Side-chain preferences of a minibinder against immunity protein Imm1

The binding site on immunity protein Imm1 poses a problem of mixed chemistry. A small nonpolar patch lies among acidic side chains, a few basic ones and stretches of exposed loop backbone. Any partner that covers this surface displaces water from polar groups and must compensate for doing so. The designs compared here are variants of a helical, 66-residue minibinder. All structures and changes in binding described below are computational predictions, not experimental observations.

The target sequence is MSVRLNKKALEHARKLVKQGKVVHDERDDWSEDAPSTDDENRFIDKHGWDEYALWHLGEDPDASEETKGRFSFPYGDFSKVHRCAVISLESRAAQNDHDDIAEETKRLLERIDGE

The starting binder sequence is VLSDAEVRDYFHSASNMLYDKEFEAAIYDRMAPIIRRAIAGGDRRAAQRALRRRFEREYDEFYARR

Each mutant is made from, and ranked against, the best design so far, called the parent. Mutations are always in the binder.

The first mutant changes aspartate 9 to tryptophan and tyrosine 19 to glutamine. Asp9, in helix 1, forms a salt bridge with target Lys68, hydrogen-bonds to Asn41 and touches Thr37. Tyr19, in the following loop, lies against target Val3 and Ser72 and hydrogen-bonds to Asp60 and the Gly69 backbone. The mutant ranks far lower. It cannot be placed reliably on the target, so its contacts are unknown, and neither mutation can be blamed alone.

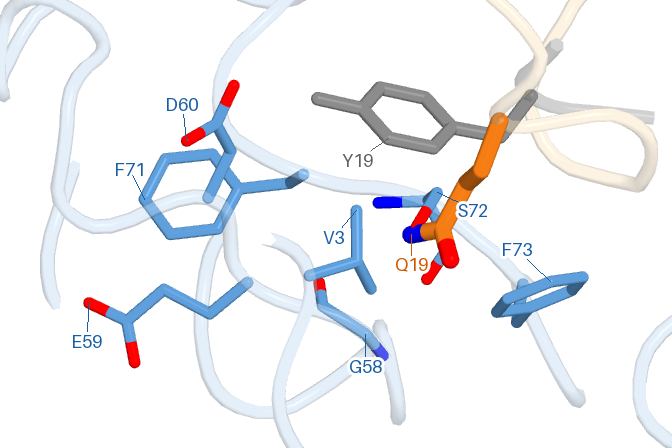
Tyrosine 19 to glutamine, with the mutant overlaid on the parent's pose, showing the old side chain in gray, the new one in orange and target residues including Val3, Asp60 and Ser72 in blue. The close-ups each come from a single predicted structure, whose polar contacts are dashed; the text follows the consensus of the predictions, so the two can differ.

Mutating tyrosine 19 to glycine removes the same ring from target Val3 and Ser72, along with its hydrogen bonds. This mutant ranks higher and becomes the parent. The Gly19 backbone hydrogen-bonds to target His98, and binder Lys21 takes over the bond to the target's Gly69 backbone. A flexible residue without a side chain may let the loop and its neighbors settle more comfortably.

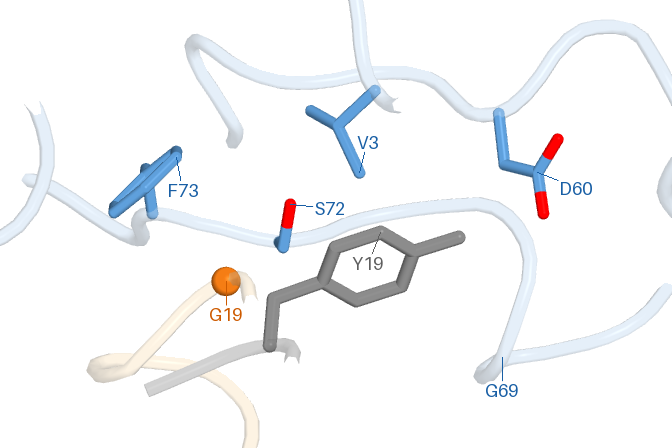
Tyrosine 19 to glycine, with target Val3, Asp60, Gly69, Ser72 and Phe73.

Asparagine 16 to histidine alters a helix 1 residue that rests on target Pro74 and shares a main-chain hydrogen bond with Phe73. The result ranks lower. His16 keeps both contacts, but the adjacent binder Met17 loses target Ala85, Ser88 and Leu89, which suggests that the bulkier ring unseats its neighbor.

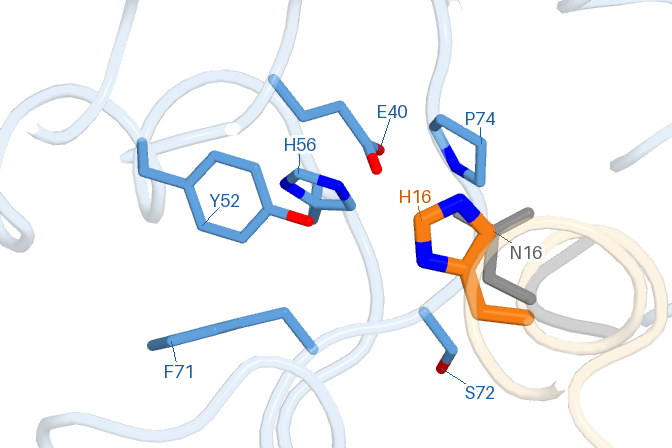
Asparagine 16 to histidine, with target residues including Phe71, Ser72 and Pro74.

In helix 3, arginine 53 to lysine replaces a residue that forms salt bridges with target Asp29 and Glu32. The ranking is essentially unchanged, and the parent stays. Lys53 touches target Ser31 and makes neither bridge, so these ion pairs probably contribute little net stability.

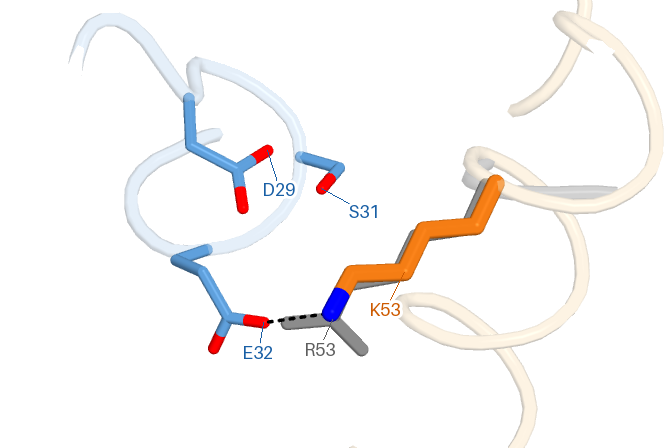
Arginine 53 to lysine, beside target Asp29, Ser31 and Glu32.

The next mutant combines methionine 17 to leucine with glutamate 56 to arginine. Met17, in helix 1, reaches into the patch formed by target Trp30, Pro74, Ala85, Ser88 and Leu89, while Glu56, in helix 3, pairs with target Arg92. The combination ranks lower. Leu17 keeps target Trp30 and Pro74 but trades the rest for Ser31 and Ala34, and Arg56 puts a positive charge beside target Arg92. Poorer filling of the patch, charge repulsion or both could be responsible.

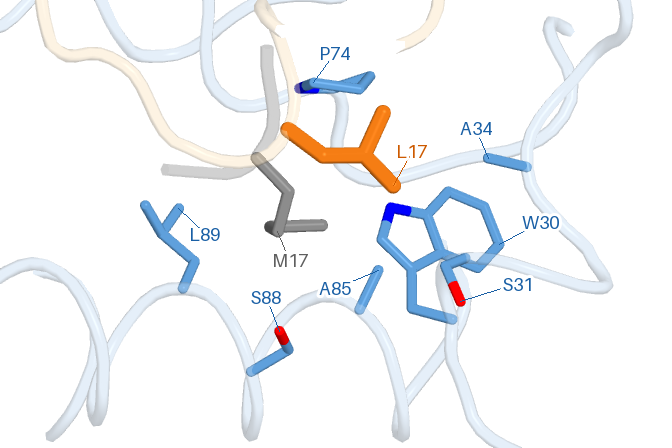
Methionine 17 to leucine, among target Trp30, Ser31, Ala34, Pro74, Ala85, Ser88 and Leu89.

Glutamate 56 to tryptophan replaces that partner of target Arg92 on its own. The mutant ranks below the parent. Trp56 lies against target Ser88 and Arg92, and binder Met17 loses touch with target Pro74. The added aromatic surface apparently does not make up for the lost salt bridge and disturbed packing.

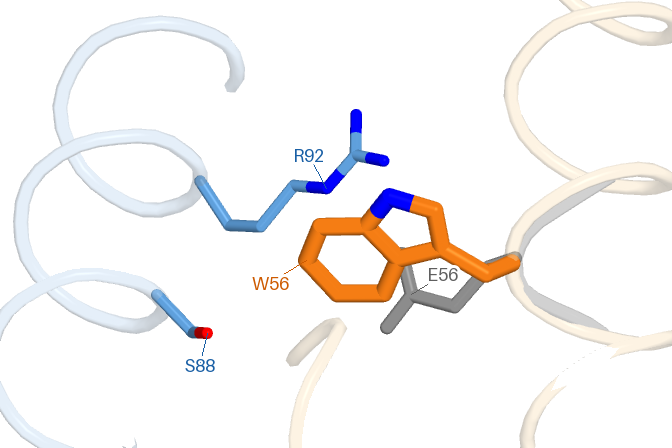
Glutamate 56 to tryptophan, with target Ser88 and Arg92.

Near the end of helix 3, tyrosine 63 to leucine changes a residue that only grazes target Asn96. The design ranks higher, and Leu63 is carried forward. The leucine makes only marginal contact with target Arg92 and Gln95, so the contacts do not explain the gain. Leucine's greater tendency to form a helix is one possible contribution.

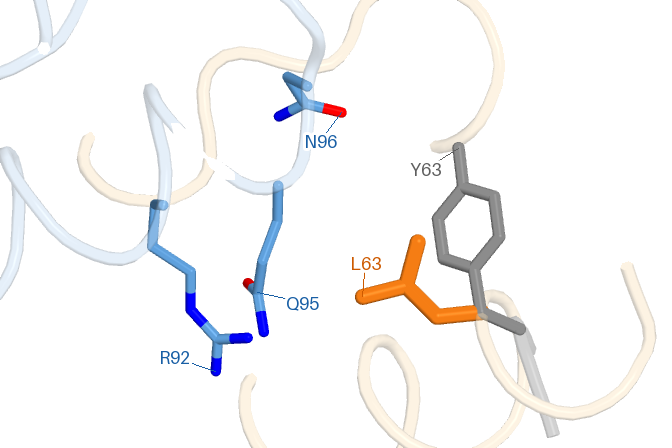
Tyrosine 63 to leucine, near target Arg92, Gln95 and Asn96.

Methionine 17 to tyrosine puts a phenol in place of the flexible chain that touches target Trp30, Pro74, Ala85, Ser88 and Leu89. This mutant ranks far lower. Of those contacts, Tyr17 retains only Trp30 and Pro74. A rigid ring probably cannot follow methionine's path into the patch, and its hydroxyl may be costly to bury.

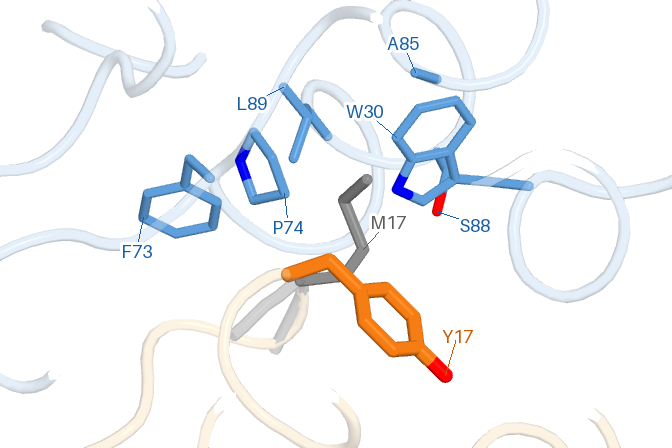
Methionine 17 to tyrosine, among target Trp30, Phe73, Pro74, Ala85, Ser88 and Leu89.

Histidine 12 to valine affects a helix 1 residue that hydrogen-bonds to target Tyr52 and the backbone of Lys68, and also leans on that lysine. A lower ranking follows. Val12 still touches the lysine but makes neither bond, and binder Met17 loses target Pro74 and Ala85. The missing polar contacts may matter, as may valine's branched shape, which suits helices poorly.

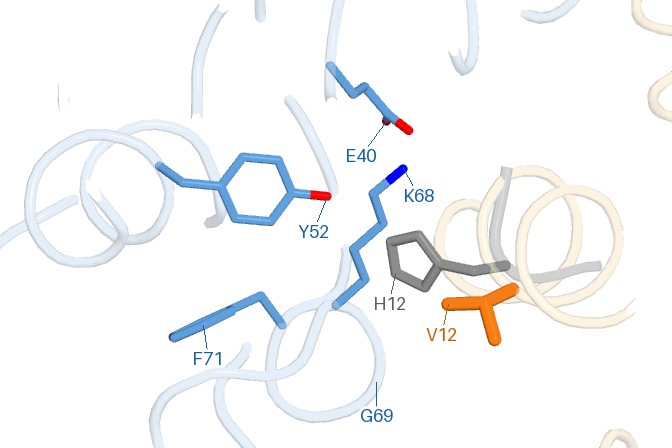
Histidine 12 to valine, with target residues including Tyr52, Lys68 and Gly69.

Tyrosine 59 to aspartate removes a helix 3 ring that lies against target Arg92 and hydrogen-bonds to Asn96. The mutant ranks lower. Asp59 gives up both interactions and forms a salt bridge with target Arg92. Because binder Glu56 and Asp60 already sit by that arginine, another carboxylate may be worth less than a ring that covers it.

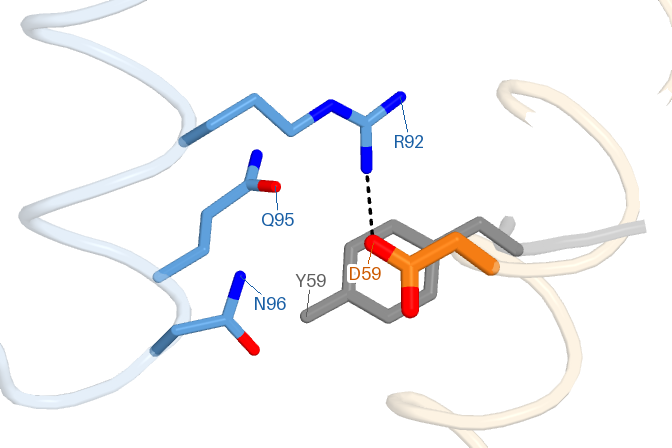
Tyrosine 59 to aspartate, with target Arg92, Gln95 and Asn96.

At the end of helix 1, leucine 18 to proline changes a residue that touches target Arg92 and bonds through its backbone to target Asn96. Mutant and parent rank about equally, and Leu18 is kept. Pro18 loses the hydrogen bond but contacts target Phe73 as well as Arg92. Proline usually disrupts helices and may be tolerated here because this one is already ending.

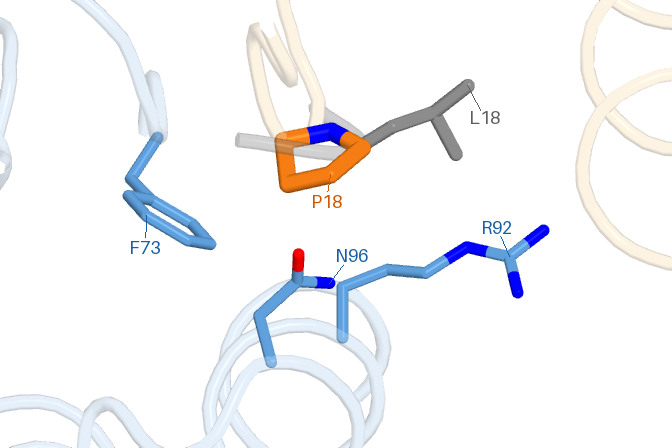
Leucine 18 to proline, near target Phe73, Arg92 and Asn96.

Arginine 53 to glutamine removes the charge that pairs with target Asp29 and Glu32, from a residue that in this parent also touches target Ser31. The ranking hardly moves, leaving the parent in place. Gln53 merely brushes the serine. Together with the lysine mutant, this suggests that the bridges are dispensable, perhaps because water solvates these charges about as well.

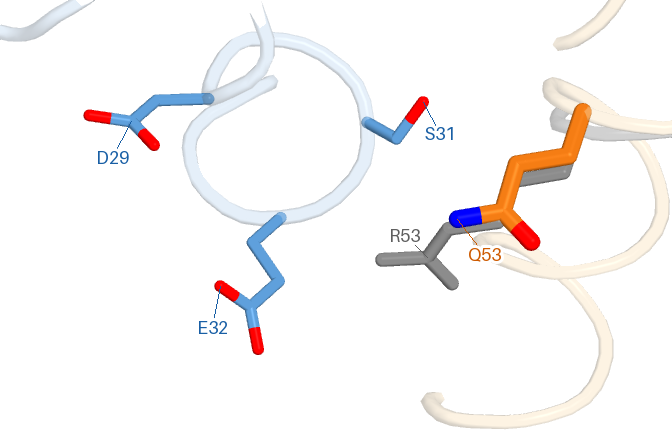
Arginine 53 to glutamine, beside target Asp29, Ser31 and Glu32.

Methionine 17 to phenylalanine places a wholly nonpolar ring where methionine spans the target patch from Trp30 and Pro74 to Ala85, Ser88 and Leu89. It ranks lower than the parent. Like tyrosine, Phe17 reaches only target Trp30 and Pro74. Shape therefore seems to be a problem for both rings, with the hydroxyl a plausible cause of tyrosine's larger drop.

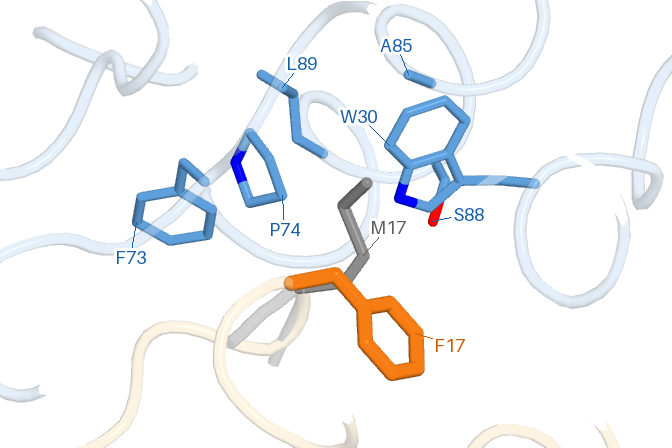
Methionine 17 to phenylalanine, among target Trp30, Phe73, Pro74, Ala85, Ser88 and Leu89.

Another mutant pairs glycine 19 to tyrosine with arginine 45 to glutamine. The Gly19 backbone bonds to target His98, and Arg45, in helix 3, forms a salt bridge with target Asp39 while lying near the like charge of target Arg42. The pair ranks lower. Tyr19 returns to target Val3, Ser72 and Gly69 at the expense of the His98 bond, and Gln45 only skims target Ser36. The result agrees with the earlier preference for glycine, although the lost bridge may also contribute.

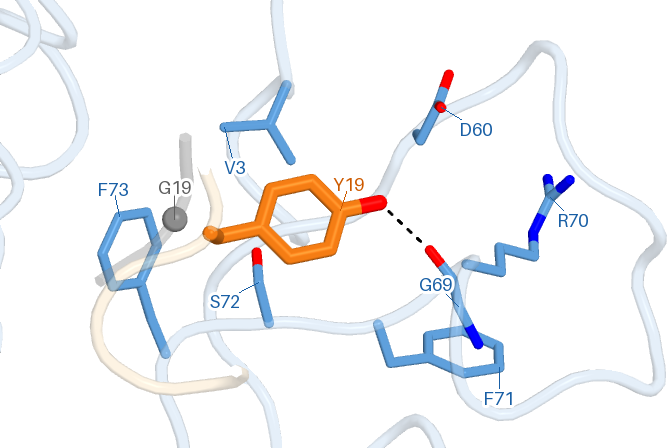
Glycine 19 to tyrosine, with target residues including Val3, Gly69 and Ser72.

Glutamine 48 to glutamate and tyrosine 59 to phenylalanine are made together in helix 3. Gln48 touches target Ser36, while Tyr59 covers target Arg92 and bonds to Asn96. This mutant ranks far higher, and both mutations pass into the parent. Glu48 contacts target Ser36 and Thr37 and hydrogen-bonds to the threonine's side chain and backbone. Phe59 stays on target Arg92, and binder Asp20 now bonds to target Asn96. Binder Ser13 also regains bonds to target Thr37 and Glu40.

Target Thr37 begins a helix, where free backbone amides generally favor a carboxylate. Glutamine makes similar bonds in the starting design, so any benefit from Glu48 may come from its charge. The hydroxyl at position 59 appears unnecessary, but neither mutation is tested alone, and the gain belongs to the pair.

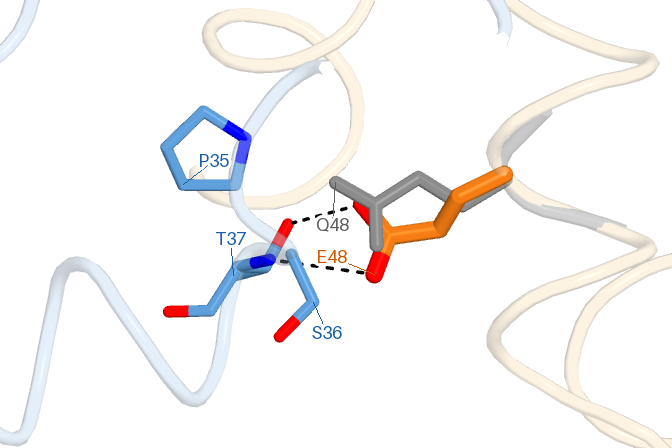
Glutamine 48 to glutamate, beside target Pro35, Ser36 and Thr37.

Glutamate 56 to aspartate shortens a side chain paired with target Arg92 while keeping its charge. The shorter version ranks lower. Asp56 still makes the salt bridge but lies close to target Asp29, so glutamate's length probably lets it reach the arginine with less repulsion.

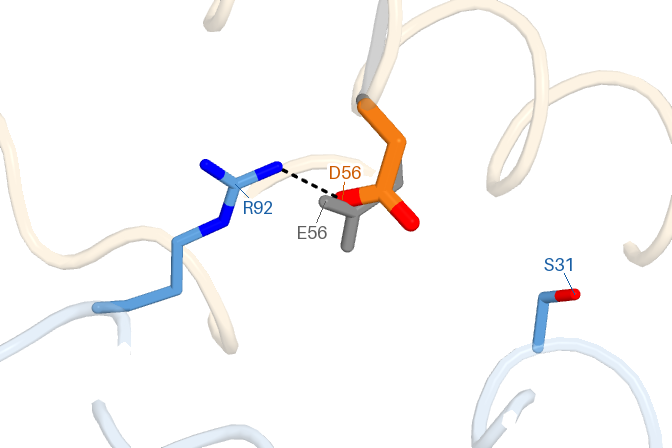
Glutamate 56 to aspartate, with target Ser31 and Arg92.

Aspartate 9 to asparagine neutralizes the residue that rests against target Lys68 and forms a salt bridge with it. The parent ranks higher and is retained. Asn9 has only glancing contact with target Thr37, Asn41 and Lys68. Since the two side chains are nearly the same size, the lost charge is the likely cause.

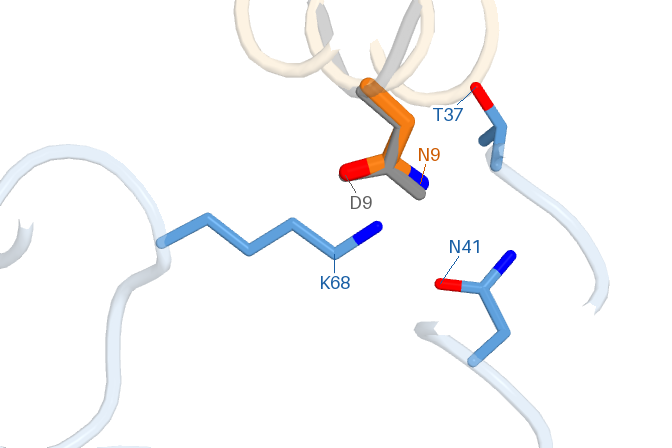
Aspartate 9 to asparagine, near target Thr37, Asn41 and Lys68.

The best design overall carries tyrosine 19 to glycine, glutamine 48 to glutamate, tyrosine 59 to phenylalanine and tyrosine 63 to leucine. It ranks far higher than the start, and its interface is predicted with confidence.

Its sequence is VLSDAEVRDYFHSASNMLGDKEFEAAIYDRMAPIIRRAIAGGDRRAAERALRRRFEREFDEFLARR

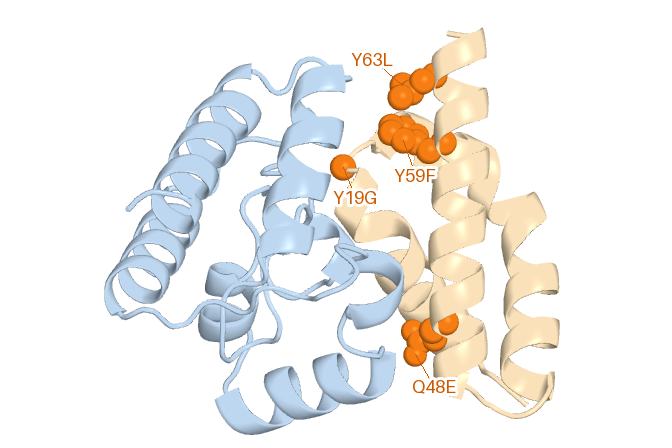
The whole final complex, with the target in pale blue, the binder in pale orange and the side chains that differ from the start as orange spheres.

Against Imm1, the predictions favor a slender, flexible nonpolar side chain at binder position 17, where methionine reaches across the target patch from Trp30 to Leu89. Around it they favor well-placed acids, with Asp9 facing target Lys68 and Glu56 facing target Arg92. They also favor an aromatic ring at position 59 over that arginine, and the top-ranked combination is Phe59 with Glu48 at target Thr37. Histidine is preferred at position 12, asparagine at 16, glycine in the loop at 19 and leucine at the edge of the interface at 63. Position 53 tolerates lysine or glutamine, and position 18 tolerates proline.

The changes that the predictions disfavor are an aromatic ring at 17, histidine at 16, valine at 12, tyrosine at 19, loss of the charge at 9, a shorter acid or a bulky neutral residue at 56, and an acid in place of the ring at 59. Several lower-ranked mutants also pull binder Met17 away from part of its patch without mutating it, so the predictions appear to favor changes that leave this residue seated.